# A nanobody at the strand and helix of a bacterial hemolysin

A lysine on a short β-strand, with a helix running alongside, marks the site examined here. The target was the 21 kDa hemolysin of an uncultured Candidatus Thioglobus species, possibly just one domain of it, and the binder was a nanobody. All structures and binding changes were computed, and none was measured in the laboratory.

Target sequence: MDDNSIAFSFFNWSGDDKMLENAHLNVLVHNKEVLITGEVPTIAAYNYITTQAPLQDVKIKKIINEVYIAPNSSLLSRAKDALITGEIDALFLGQQIFNPVHVKVTTENRTVYLMGSVTAREASKATKISSSVSGVKRIVKLFHYLKKRPAAEIAREKEKEAQKEQAAKLESQQVVIDAKKADLLRQIRALDPKGGTNF

Starting nanobody: QVQLVESGGGLVQPGGSLRLSCAASGSLSRMDGVGWYRQAPGEQRESVASMRRDGRKYYADSVKGRFTISRDNAKNTVALQMNSLKPEDTAVYYCHAHTEDDRVYTGYWGQGTQVTVSS

The two are predicted to dock like this:
């Protein structure tokens, strides 16, 4: 996947570059667009990222530099951001308006960043869900807007309606909360190509 | 920037009424939406009632017909009239306001006020 290759190139560069040794940087790559978040100590380092990040991989289409000029965030702050992202991802699994794999989420300093190619209706739902999560201060919408609902979203909506009817039957037939929790956790892990590295 | 302060919470018996009020330090009429959320222990925060800038209102299904949101632009307040209260309405209630444009959503929250419905 080109996005994973781009992310790897970025981490190799940012980890070795002396201009960035006092920075805290995270990257989220979606469709060859690179969102950079975190903190740098100076405007010079901020501008350095803007000029040098596009050079790290020829496949990069766009750099979105959302880095703050500020002291590095604490580990506690980063833990809160990771929890916010995890809760948003879990809530995206539980809704029927859009396919969760079409929307990428990251949180930095209680600002949620949303990336994806979605319709306006899908973007509005993703934003509303994100806004309801405790601790979220801002949401930055980095969508590319489509005119029609993807066919997969329509099929998913029909499938969830059928599953809802079946779940009602299973509740009367001994559906156990533990089984549903286990399945949700497996689904979260299967959607986690990016979740193994939270900075 | 904008500070929101709730008042009017307390202890009430089932079937009773409370009126929550939210005062703002900045103009609520400039917000794209204002409203009320609630959160019970161990649960997710949920929207209870809201009002758009154009006056359109939303109510959660669980409170329709019992709760009424209103806004007074001259006093710069938003209120929630809560009637026929049930034990299930027990929660911390938060005033919320937001602005939103094509790129950025920004939310503002009050500190919350406790509502307890108990015999």
């Amino acid at each position: 996947m080109d996005d994973n290759s781009i992310a790897f190139s970025f981490f190799n560069w940012s980890g070795d570059d002396k201009m960035l040794e006092n920075a805290h940087l995270n990257v989220l790559v979606h469709n060859k667009e690179v969102l950079i978040t975190g903190e740098v100590p100076t405007i010079a380092a901020y501008n350095y990222i803007t000029t040098q990040a596009p050079l790290q991989d020829v496949k990069i289409k766009k750099i979105i530099n959302e880095v703050y000029i500020a002291p590095n965030s604490s580990l506690l702050s980063r833990a809160k951001d990771a929890l916010i992202t995890g809760e948003i991802d879990a809530l995206f699994l539980g809704q029927q308006i859009f396919n969760p794999v079409h929307v990428k989420v990251t949180t930095e300093n209680r600002t949620v960043y949303l990336m994806g190619s979605v319709t306006a209706r899908e973007a509005s739902k993703a934003t509303k869900i994100s806004s309801s999560v405790s601790g979220v201060k801002r949401i930055v919408k980095l969508f590319h807007y489509l005119k029609k609902r993807p066919a997969a979203e329509i099929a998913r909506e029909k499938e969830k309606e059928a599953q809802k009817e079946q779940a009602a039957k299973l509740e009367s037939q001994q559906v156990v909360i533990d089984a549903k929790k286990a399945d949700l956790l497996r689904q979260i892990r299967a959607l986690d190509p990016k979740g193994g590295t939270n900075f | 920037q904008v500070q929101l302060v709730e008042s009017g919470g307390g202890l009430v018996q089932p079937g009773g009424s409370l009126r929550l009020s939210c005062a703002a330090s900045g103009s609520l009429s400039r917000m794209d939406g204002v409203g009320w959320y609630r959160q019970a222990p161990g649960e997710q925060r949920e929207s209870v009632a809201s009002m758009r800038r154009d006056g359109r209102k939303y109510y959660a299904d669980s409170v329709k017909g019992r709760f009424t949101i209103s806004r007074d632009n001259a006093k710069n307040t938003v209120a929630l009239q809560m009637n026929s209260l049930k034990p299930e309405d027990t929660a911390v209630y938060y005033c919320h306001a937001h602005t939103e444009d094509d790129r950025v959503y920004t939310g503002y929250w009050g500190q919350g006020t406790q509502v307890t419905v108990s015999s």

Residues are numbered sequentially along each chain, without an antibody numbering scheme. The nanobody's third binding loop, CDR3, lay along the target strand, where the backbones of binder R103, Y105 and G107 hydrogen-bonded to those of target K141, I139 and K137, respectively. Each trial mutated the best design so far, called the baseline.

## The CDR3 turn beside target K141

When the binder underwent E100W in trial 1, its complex with the target was predicted to form less readily. Binder E100 had made a salt bridge with target K141, which a bulky, neutral tryptophan could not supply. The nanobody adopted a different pose, with W100 resting against target T50, P54 and N65. The starting design remained the baseline.

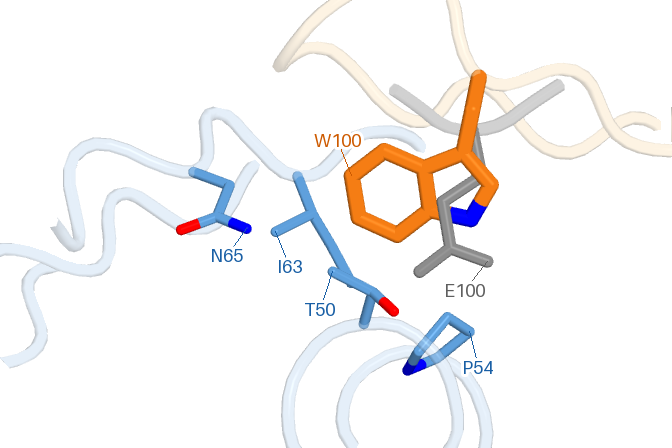
E100W near target T50, P54, I63 and N65, with the old binder laid onto the new pose, the old side chain in gray, the new one in orange and target residues in blue. In every panel, a dashed line is a polar contact in that particular model; some don't hold up in repeat predictions, and the text doesn't count them.

With D101E and R103A made in trial 2, predicted recognition of the target deteriorated sharply. Binder D101 had hydrogen-bonded to target K141, while R103 had formed a salt bridge with target E66 and leaned on V140. The variant had no reliable pose. Alanine could replace neither the charge nor the reach of arginine, but the longer acid at 101 may also have contributed.

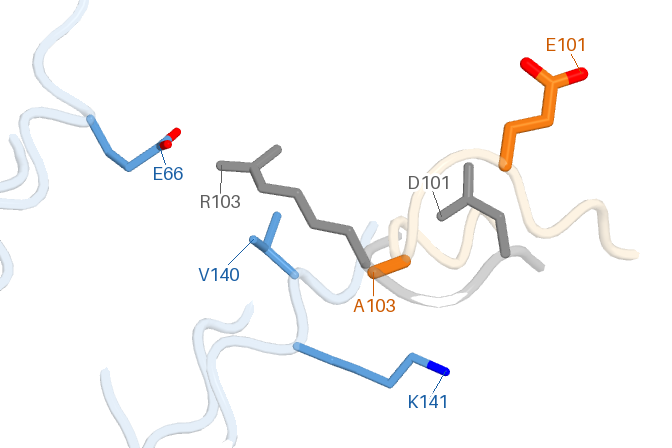
R103A and D101E with target E66, V140 and K141.

Trial 3 introduced D102P, and predicted binding stayed about level with the baseline. Aspartate and proline alike only grazed target K141 and Y145, so there was apparently little to lose or gain. The proline was not retained.

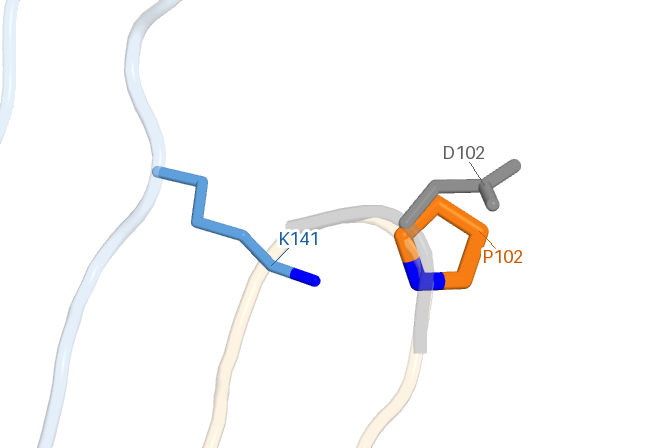
D102P beside target K141.

Incorporating E100Y and D101Y in trial 4 greatly reduced predicted affinity. Both acidic residues had engaged target K141, and with tyrosines in their place the binder could not be positioned with confidence. Lost charge and crowding of the turn were both plausible causes, and the two mutations could not be separated.

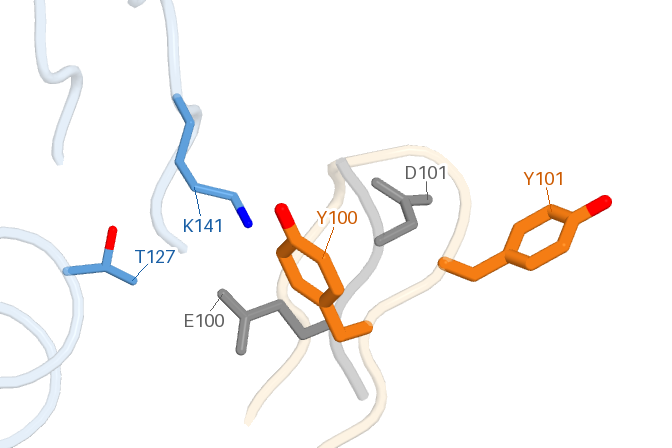
E100Y and D101Y, laid onto the earlier design's pose, with target T127 and K141.

## Between the target strand and helix

In trial 5, the Y105D variant was set against the baseline, and its predicted binding was far inferior. The binder's tyrosine ring had covered target T127 and S131 on the helix and I139 on the strand. No dependable pose emerged with aspartate, probably because a short, charged side chain left that surface uncovered.

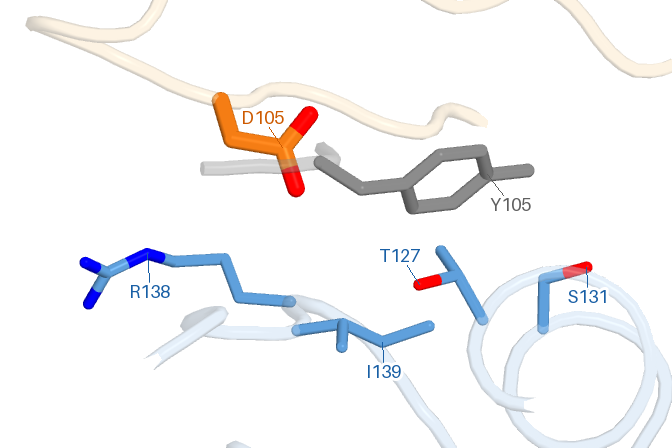
Y105D, laid onto the earlier design's pose, with target T127, S131, R138 and I139.

The Y105V variant of trial 6 was predicted to bind less tightly than the baseline. Valine kept the backbone bond to target I139 but packed against K141 in place of the tyrosine's partners. Binder R103 gained contact with target K141 and L142, while binder D101 lost its hydrogen bond to K141. Valine, though nonpolar, seemed too short to span strand and helix, and the starting design still stood.

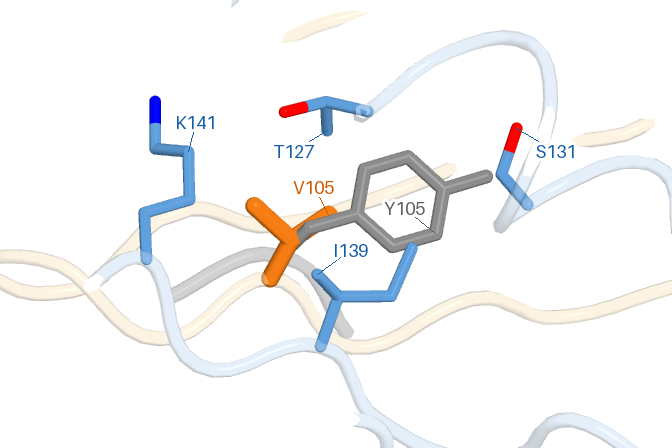
Y105V with target T127, S131, I139 and K141.

When the binder underwent Y105D and G107I together in trial 7, the complex was predicted to form more readily. Glycine had offered only a backbone bond to target K137. Isoleucine kept that bond and packed against target S131, V136, K137 and I139. Binder D105 kept its backbone bond to I139 and formed a salt bridge with target K141, while binder E100 lost its own. In the nanobody framework, R45 gained a hydrogen bond to target S134.

Since Y105D alone had fared so poorly, G107I accounted for the rescue. The isoleucine presumably restored cover over S131 and I139, leaving position 105 free to pair with the lysine. G107I was not tested alone, so the aspartate's own contribution remained uncertain. The double mutant became the baseline.

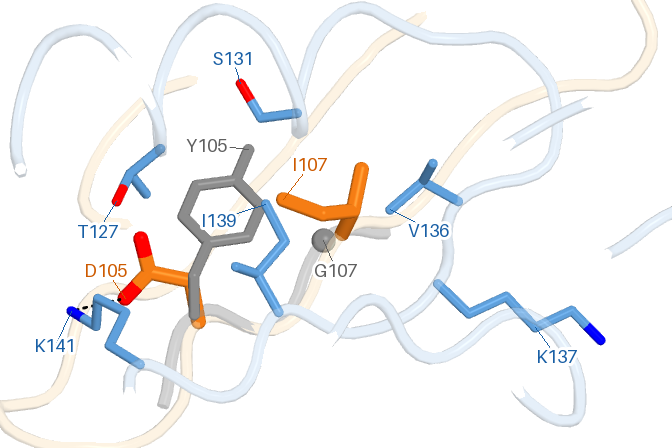
Y105D and G107I with target T127, S131, V136, K137, I139 and K141.

## Along the paired backbones

With D102G and R103Y made in trial 8, predicted recognition deteriorated. Binder Y103 preserved the backbone bond to target K141 and lay against V140 and L142, but the salt bridge to target E66 was gone. Binder D101 also lost its bond to K141, and I107 its contact with target S131. Position 102 stayed at the margin of the interface. The missing charge or a more flexible turn could each have mattered, and the pair was dropped.

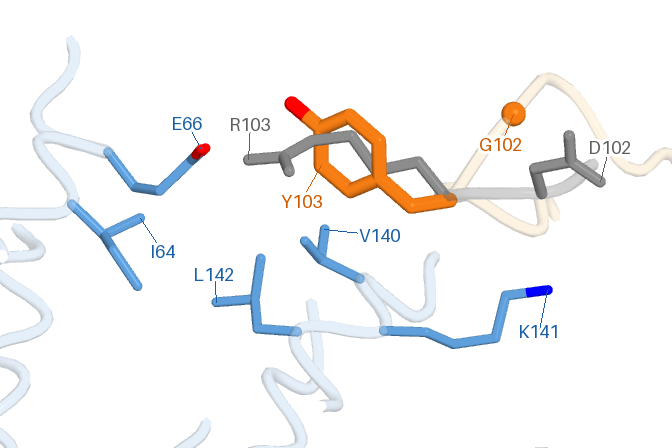
R103Y and D102G with target I64, E66, V140, K141 and L142.

Trial 9 introduced I107T, and predicted binding fell far below the baseline, with no trustworthy pose. Threonine is branched like isoleucine but is smaller and carries a hydroxyl group. It was probably a poor match for target V136 and I139, particularly with no tyrosine at binder position 105 to cover the neighboring surface.

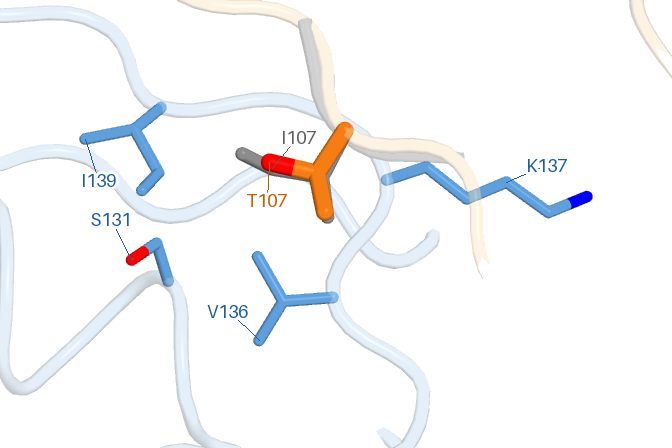
I107T with target S131, V136, K137 and I139.

Incorporating V104T and I107N in trial 10 cut predicted affinity severely, and the binder's placement was again uncertain. Binder V104 had only brushed the target strand from R138 to K141, whereas I107 had been firmly packed. A polar amide at 107 could have failed for the same reason as threonine, although V104T may have added to the loss. The baseline stayed as it was.

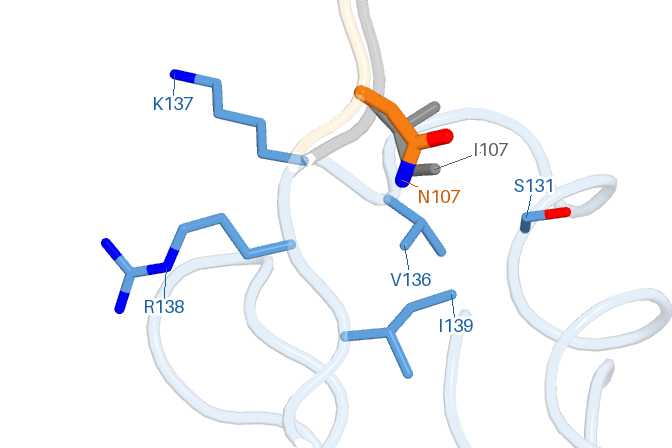
I107N with target S131, V136, K137, R138 and I139.

## The CDR loops around the contact surface

In trial 11, the variant carrying Y58D and D101S was set against the baseline, and its predicted binding was superior. Position 58, in CDR2, made no lasting target contact with either residue. Binder S101 kept the hydrogen bond to target K141, a backbone-mediated contact that evidently did not require an acidic side chain. The contacts did not explain the gain, and neither mutation could be credited alone. Both entered the baseline.

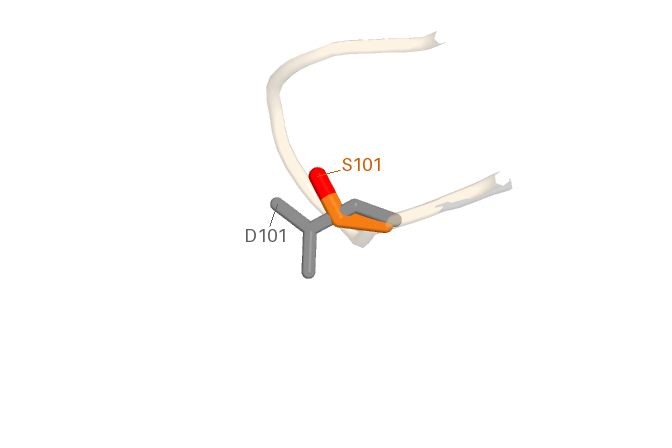
D101S, with no target residue close enough to be drawn.

The D102P and V104T variant of trial 12 was predicted to bind less tightly than this baseline. Both binder positions remained in glancing contact, 102 with target K141 and 104 with R138 through K141, so the contacts offered no explanation. D102P had been neutral earlier, which cast suspicion on the polar threonine, but that test had used a different background. Neither mutation was kept.

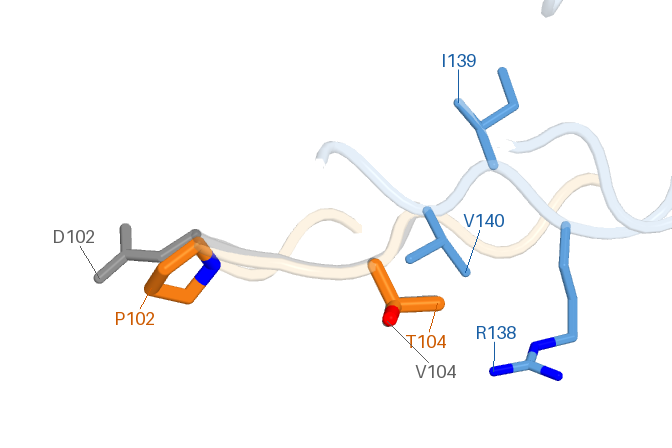
V104T and D102P with target R138, I139 and V140.

When the binder underwent H96N and R103V in trial 13, the complex was predicted to form far less readily. Binder H96, at the base of CDR3, had hydrogen-bonded to the backbone of target S131, and the shorter asparagine made no steady contact. V103 retained the backbone bond to target K141 but had no charge to offer the nearby E66. Either change could have contributed, and both were discarded.

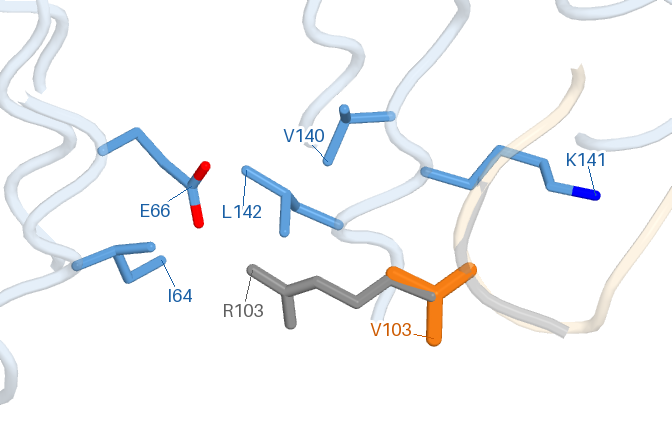
R103V with target I64, E66, V140, K141 and L142.

With T99D made in trial 14, predicted recognition improved. Neither threonine nor aspartate at this CDR3 position touched the target consistently. New packing appeared elsewhere, with binder H98 against target S131, V104 against V140 and D105 against K141. The effect thus seemed indirect, perhaps through a better-seated loop or a general attraction to the basic target strand. T99D joined the baseline.

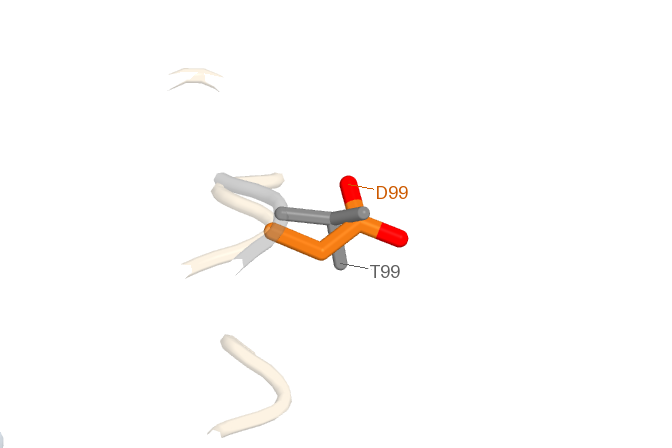
T99D, with no target residue close enough to be drawn.

Trial 15 introduced L28I in CDR1 and R56E in CDR2, and predicted binding was essentially unchanged. Neither position held a steady target contact before or after, which may explain why even a charge reversal was tolerated. The baseline was retained.

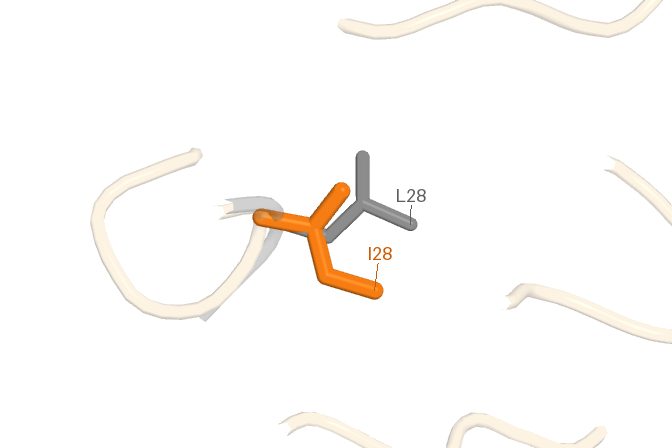
L28I, with the old binder laid onto the new pose and no target residue close enough to be drawn.

Incorporating S101M and V104M in trial 16 greatly reduced predicted affinity and left no credible pose. Binder S101 had hydrogen-bonded to target K141, and V104 had packed against target V140. Long methionine side chains may have disturbed the turn or the fit along the strand, though their effects could not be separated. The pair was rejected.

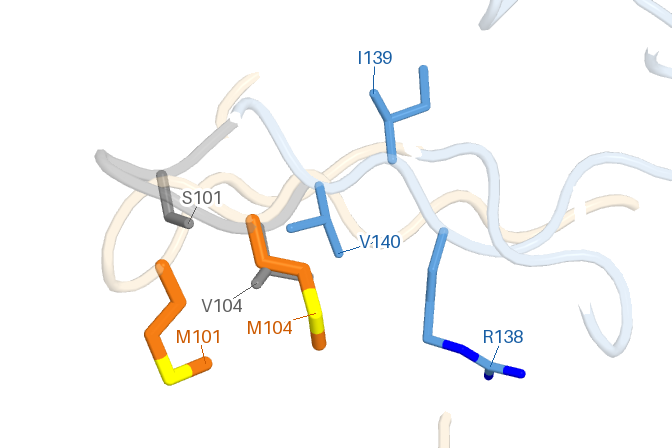
V104M and S101M with target R138, I139 and V140.

## What the site favored

The best design was that of trial 14, carrying Y58D, T99D, D101S, Y105D and G107I. Its interface was modelled with confidence, and its predicted binding was far better than that of the starting nanobody.

Final nanobody: QVQLVESGGGLVQPGGSLRLSCAASGSLSRMDGVGWYRQAPGEQRESVASMRRDGRKDYADSVKGRFTISRDNAKNTVALQMNSLKPEDTAVYYCHAHDESDRVDTIYWGQGTQVTVSS

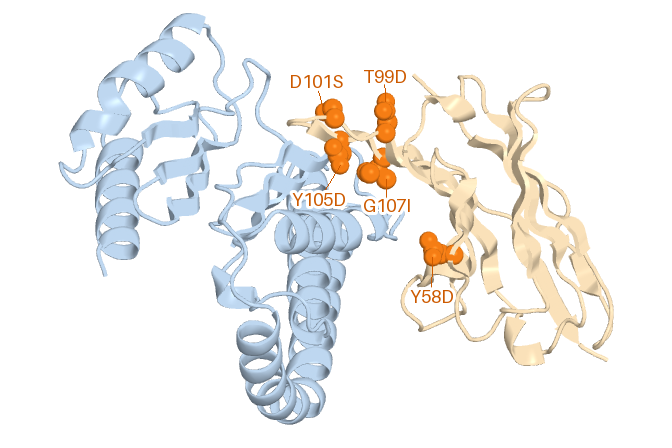
The final complex, with the target in pale blue, the binder in pale orange and the side chains that differ from the start as orange spheres.

The predictions favored a CDR3 whose backbone paired with target K137, I139 and K141 through binder positions 107, 105 and 103. They also favored a sizable nonpolar group over target S131 and I139, supplied first by Y105 and later by I107, which reached V136 as well. With that isoleucine present, D105 could pair with target K141, while binder R103 paired with target E66.

Around this core, the preferred design had a small serine at 101, valine at 104 against target V140, and aspartate at 99, which appeared to act indirectly. Binder H96 and H98 met the helix at S131, and framework residues Y37, R45 and W109 covered target S132 and S134.

The predictions argued most clearly against shrinking position 105 while 107 was still glycine, and against polar replacements for I107. Bulky residues at 100 or 101, and replacements of H96, R103 or V104, also fared poorly, although most were tested only in pairs and so call for more cautious reading.